# Editing a minibinder against a methylated-DNA--[protein]-cysteine S-methyltransferase

The target is methylated-DNA--[protein]-cysteine S-methyltransferase from Alcaligenaceae.

Target sequence: MAIFLRTRDELAEYFDGTRQMFSVPLLLEGSAFQKKVWRALLDIPYGEYVSYGDIAVAVGMQRKHARPVGTAVGQNPITIIVPCHRVLAGSGRLNGYTGGLDRKLALLQREGFDLH

Starting binder sequence: QVIRREVDGRTYELMLVPDPDGRSGLLLLFRVDEDGRPWVVASSKKFVPPEDVERASLRLFREAVLVAARR

Predicted starting complex, target first:
């Protein structure tokens, strides 16, 4: 089926460093709050990152009330394509990632993130 | 490989996308509705080693069907 080949090819291009945006159609199922959070993740550009507090504000919450946002970020149903790896703590720490911190760092480094 | 199942007029298919730097890969689940429109609906949370692919595929499929039924 064409979507399988397209999705495989887009992910291979992302891993290769030649793709910054995915075009495959996504169906995100979950609570209204989860979907708000996941859609906010989709707006984070390649090579950029935001804090959990930034996402909280984007979905209509106070910056200091980022804990429910972090929970929803970790519940991301489609890893990599929905870019939850682009969310860091306000301190700049990686905190956690569904695929492990090694994978989060590797994904960020592919996108130009530089730890000095 | 590809696992194909049909539930309630929807076709579910799984694909493994290999990690270029290792032996494991990301599982992706697709749904094709009765009108033929295809969607990416889920992925495994972790990269899955070859020996776990079958179990992880069945778990991912079951979880996605349950989520769709509850919403």

All structures and binding effects described here are predicted by computation, and none has been measured.

## The binder's sheet

The first candidate carries L28Q, in the binder's third strand, where leucine rests against target L11. It ranks worse than the starting design, which remains the current lead. Glutamine still reaches L11, but a polar amide is probably a poorer partner for that hydrophobic side chain.

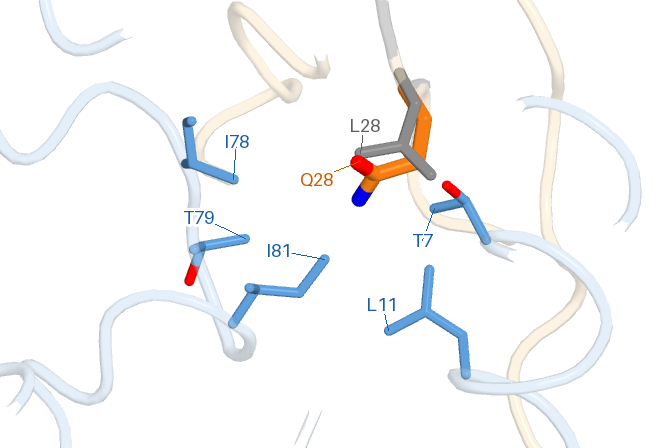
Binder edit L28Q near target T7, L11 and I78, with the old side chain gray, the new one orange and target residues blue. Dashes in these pictures mark polar contacts in a single prediction; the text goes by what most predictions agree on, which may be fewer bonds.

V40W changes a fourth-strand valine that nestles among target I3, V24, L26 and I78 while its backbone hydrogen-bonds to target P25 and L27. Predicted affinity decreases sharply, and the edit is dropped. No reliable bound structure emerges. The likely cause is that tryptophan overfills a snug site and pushes the paired backbones apart.

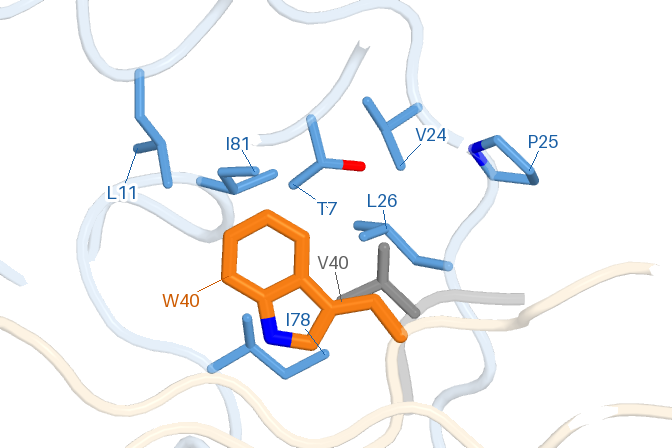
Binder edit V40W among target V24, P25, L26 and I78.

Further along that strand comes S43T. The serine pairs backbone to backbone with target P77, touches I78 and hydrogen-bonds to the backbone of T79. The candidate ranks about level with the current lead, so serine stays. Threonine preserves these interactions and adds a hydrogen bond to T79, but binder D19 loses its salt bridge to target R103, and the shifts may cancel out.

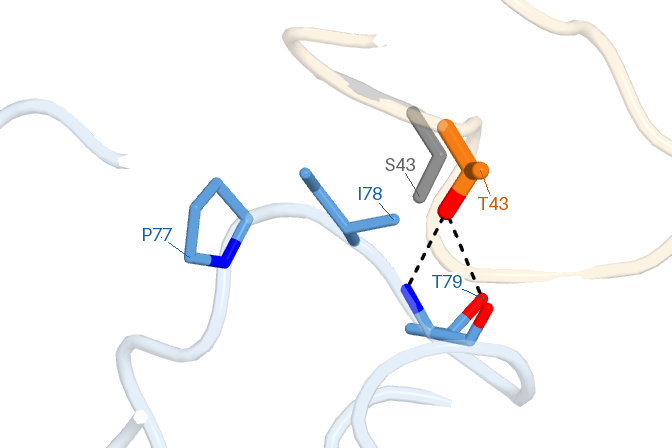
Binder edit S43T beside target P77, I78 and T79.

M15I replaces a second-strand methionine lying against F4 and R8 of the target's first helix. Predicted affinity hardly changes, and the edit is set aside. The shorter isoleucine touches only F4, while binder V17 picks up R8, which may compensate.

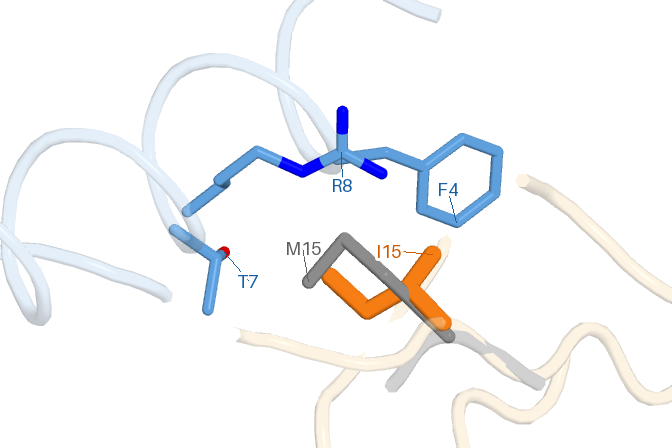
Binder edit M15I near target F4, T7 and R8.

## The binder's tail and edges

R71Q alters the binder's C-terminal residue, an arginine that touches target G30 and hydrogen-bonds to its backbone. This candidate ranks better and becomes the current lead. Glutamine gives up G30 and lies against target E29. The contacts do not readily explain the gain, since a hydrogen bond disappears, as does a positive charge near a glutamate.

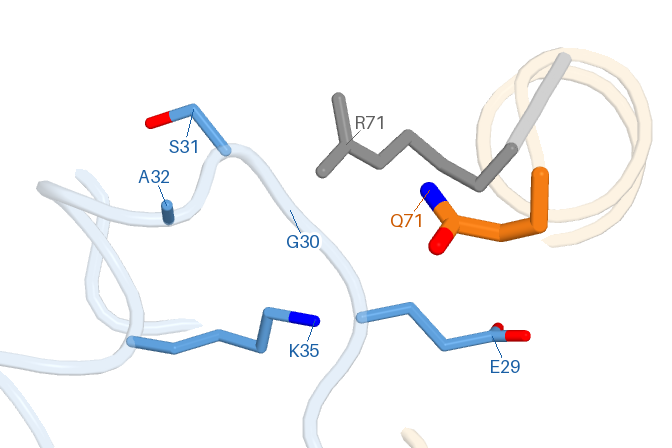
Binder edit R71Q near target E29, G30 and K35.

The next edit, S24T, falls on a binder loop residue with no persistent contact to the target. The ranking is essentially unchanged, and the current lead stands. Threonine makes no lasting contact either, so its extra methyl group presumably has nothing to act on.

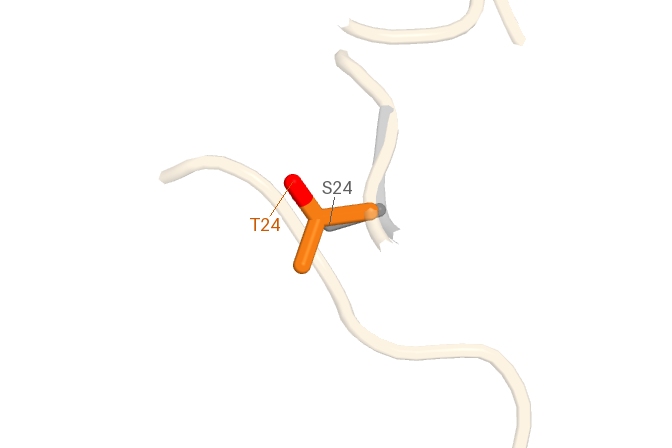
Binder edit S24T, with no target residue near enough to be drawn.

S43P returns to the end of the fourth strand, where serine hydrogen-bonds to the backbones of target P77 and T79. The candidate ranks far lower and is discarded. Its complex cannot be modelled with confidence. Proline lacks both the backbone NH and the hydroxyl that serine and threonine share, and its ring restricts the backbone, so it probably breaks the pairing with this target loop.

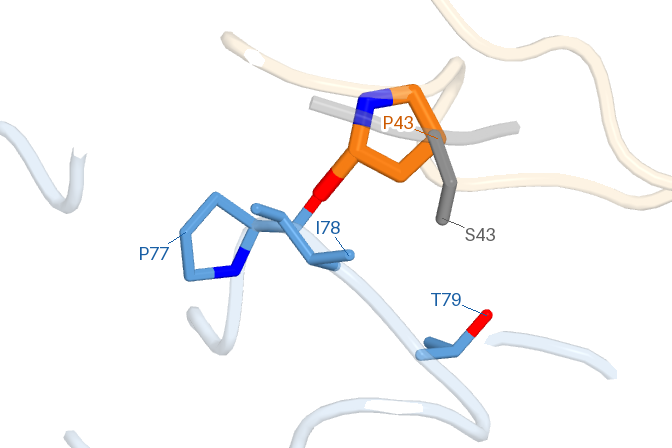
Binder edit S43P beside target P77, I78 and T79.

In the second strand, E13Y replaces a glutamate that leans on target F4. Predicted affinity increases, and the current lead now carries R71Q+E13Y. Tyrosine keeps the F4 contact, and binder V2 joins it there. An aromatic ring plausibly covers a phenylalanine better than a charged carboxylate, which is costly to shield from water.

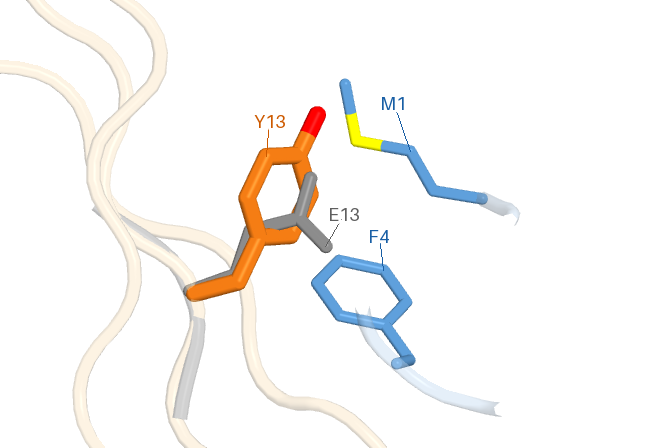
Binder edit E13Y near target M1 and F4.

## Around target T79 and R103

K46T edits the loop after the binder's fourth strand, where lysine touches target G99. The candidate ranks much like the current lead and is not kept. Threonine touches G99 too, suggesting that the contact needs neither length nor charge.

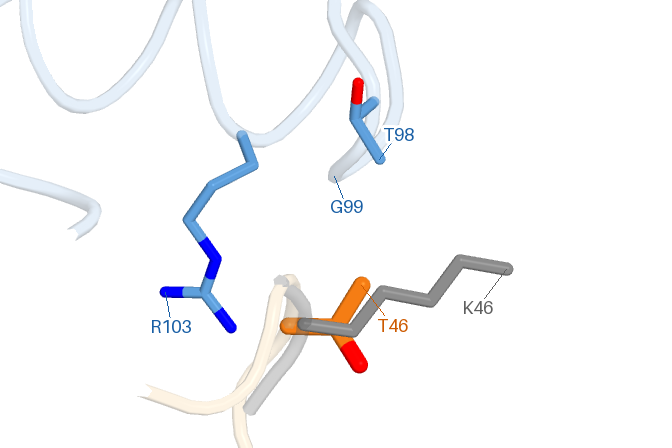
Binder edit K46T near target T98, G99 and R103.

S43T is now tried on the current lead, whose serine touches target I78 and bonds to the backbones of P77 and T79. The predicted effect is again neutral, and serine remains. Threonine reproduces those contacts, this time without the additional hydrogen bond. A small hydroxyl side chain of either kind seems to fit.

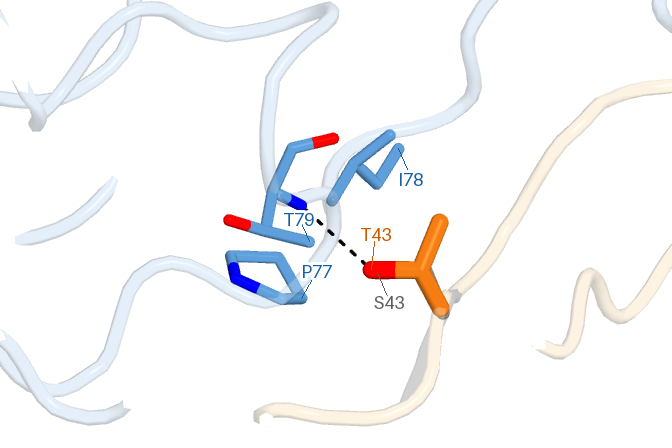
Binder edit S43T next to target P77, I78 and T79.

K45W changes a loop lysine that lies against target T98 and hydrogen-bonds through its backbone to target R103. The edit is expected to reduce affinity greatly and is rejected. Tryptophan keeps that bond and reaches target I80, Y97, R103 and L107, but leaves T98. Binder L26, V40 and K46 also lose contact with target T79, V24 and G99, respectively. Accommodating the ring may shift the binder out of its better fit, so new contacts alone are a poor guide to improvement.

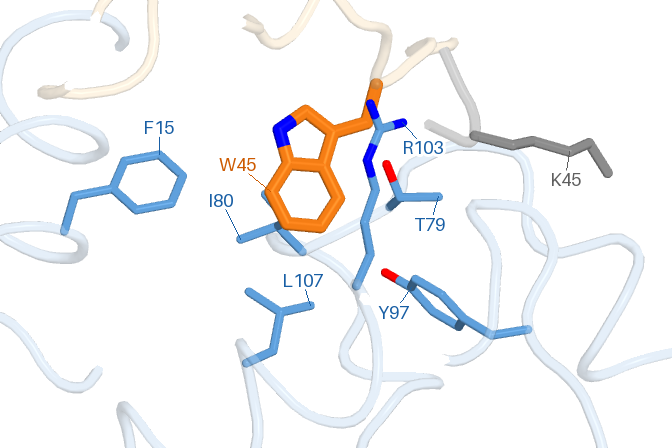
Binder edit K45W, with the old binder overlaid on the new pose, near target I80, Y97, R103 and L107.

## Along target residues 25–30 and 77–80

V67Q sits in the binder's helix, where valine touches target E29. Predicted affinity holds steady, so the current lead is retained. Glutamine makes the same contact, suggesting that this spot accepts polar and nonpolar side chains alike.

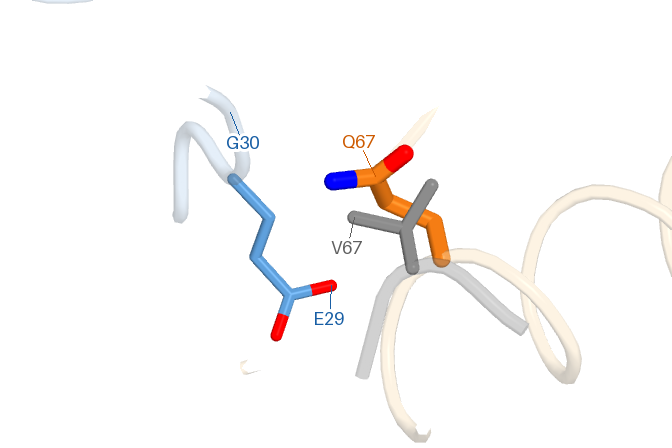
Binder edit V67Q near target E29 and G30.

A42G removes the methyl group from a fourth-strand alanine that only grazes target P77 and I78. The candidate ranks neither higher nor lower to any clear degree, and alanine stays. Glycine is just as marginally involved, so the methyl probably contributes little.

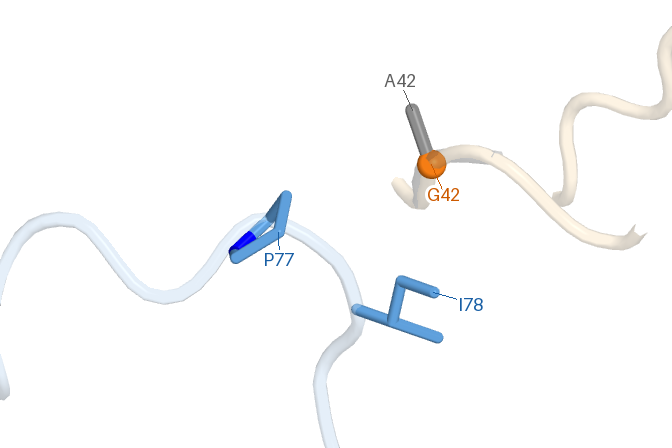
Binder edit A42G beside target P77 and I78.

In the binder's third strand, L26E replaces a leucine resting on target T79. This candidate ranks lower and is not carried forward. Glutamate hydrogen-bonds to T79 and forms a salt bridge with target R103, but binder F47 loses contact with target F15 and I80. The polar gains probably fail to repay the lost hydrophobic packing and the cost of partly burying a charge.

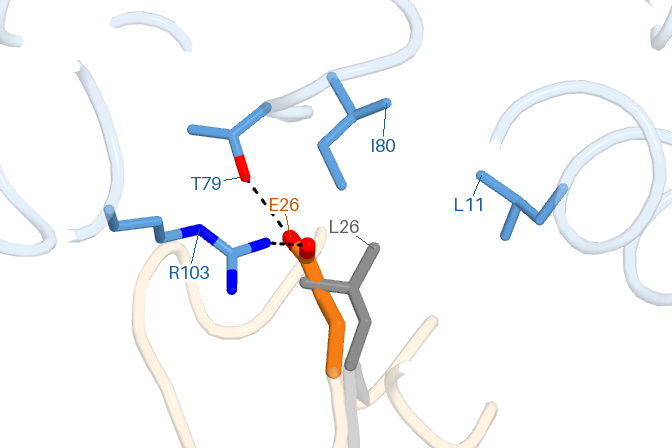
Binder edit L26E among target L11, T79, I80 and R103.

R31Y, in the same strand, changes an arginine that forms a salt bridge with target E29. The ranking barely moves, leaving the current lead in place. Tyrosine settles against target L27 while binder R10 takes over the salt bridge, which may explain why R31 is dispensable.

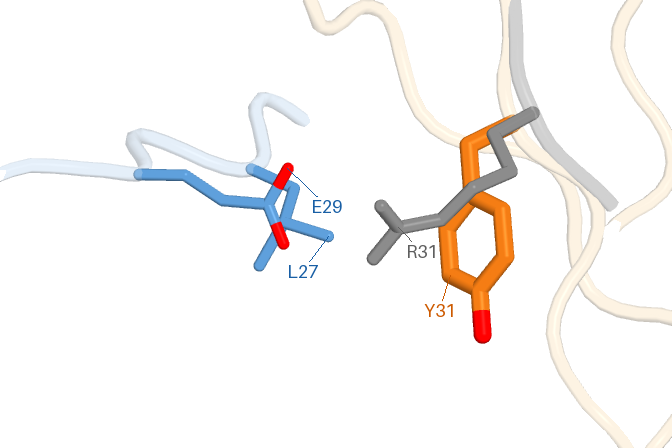
Binder edit R31Y near target L27 and E29.

W39F shrinks a fourth-strand aromatic residue that lies along target P25, L26 and L27. Predicted affinity is about the same, and tryptophan is retained. Phenylalanine touches the same residues, so the smaller ring appears sufficient.

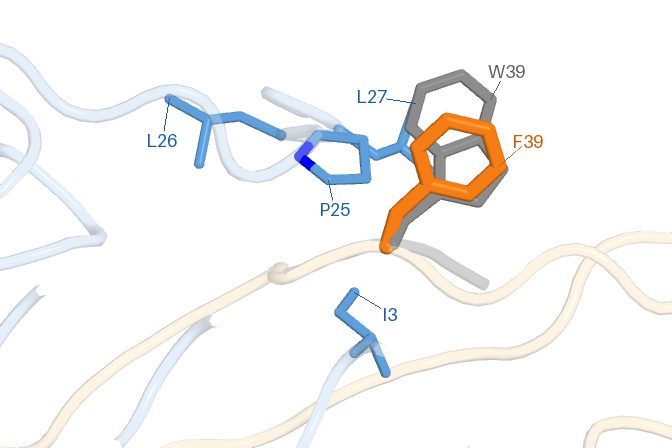
Binder edit W39F along target P25, L26 and L27.

## The rim of the interface

K46D reverses the charge of the binder lysine next to target G99. The candidate ranks on a par with the current lead and is not adopted. Aspartate trades G99 for a salt bridge with target R103. Since lysine, threonine and aspartate fare alike, the position is probably exposed enough for water to weaken such charge pairs.

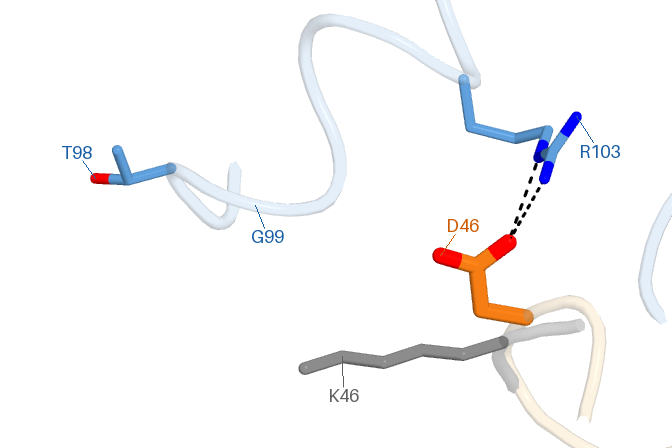
Binder edit K46D near target T98, G99 and R103.

V32I lengthens a third-strand valine that touches target M1. It is expected to leave affinity much as it is, and valine stays. Isoleucine keeps the M1 contact, apparently gaining little from its extra carbon. A salt bridge that appears between binder D21 and target R110 brings no evident benefit.

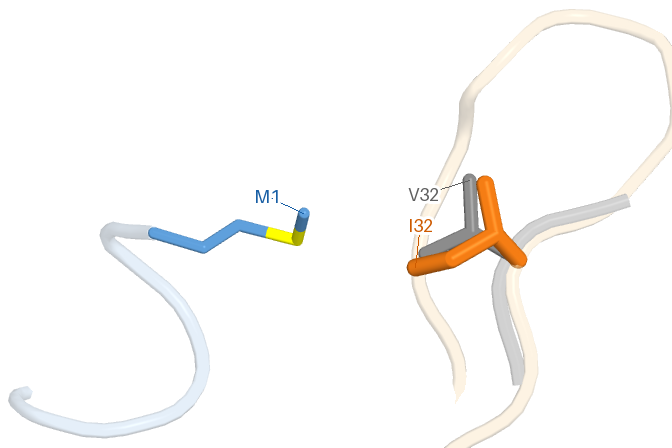
Binder edit V32I beside target M1.

## What this target wants from a binder

The best design carries R71Q+E13Y. It ranks far better than the starting design, and its interface is predicted with confidence.

Final binder sequence: QVIRREVDGRTYYLMLVPDPDGRSGLLLLFRVDEDGRPWVVASSKKFVPPEDVERASLRLFREAVLVAARQ

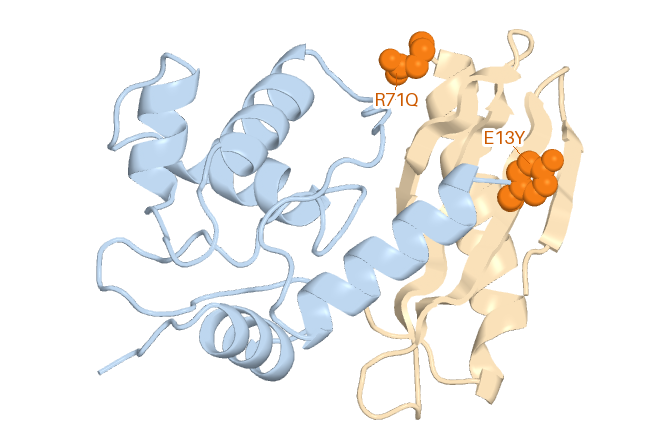
The whole final complex, with the target pale blue, the binder pale orange and the changed side chains Y13 and Q71 as orange spheres.

The predictions favor an intact fourth strand in the binder, with V40 paired to the backbone of target P25 and L27, and S43 to that of target P77. Position 40 appears to need a compact hydrophobic side chain, position 43 accepts serine or threonine, and either tryptophan or phenylalanine serves at 39.

They also favor nonpolar cover for the target's first helix. Binder Y13, M15 and F30 gather around target F4, where tyrosine is preferred to glutamate at position 13. Binder V17 meets target L11, and F47 meets target F15 and I80. Leucine is favored over glutamate at binder position 26 and over glutamine at 28, although L28 has no consistent target contact in the final model. At position 71, glutamine ranks above arginine for reasons that remain unclear.

Binder positions 15, 24, 31, 32, 42, 46 and 67 tolerate the edits tried, without predicted gain. The predictions argue against tryptophan at 40 or 45, proline at 43, and giving up hydrophobic packing to obtain a salt bridge with target R103.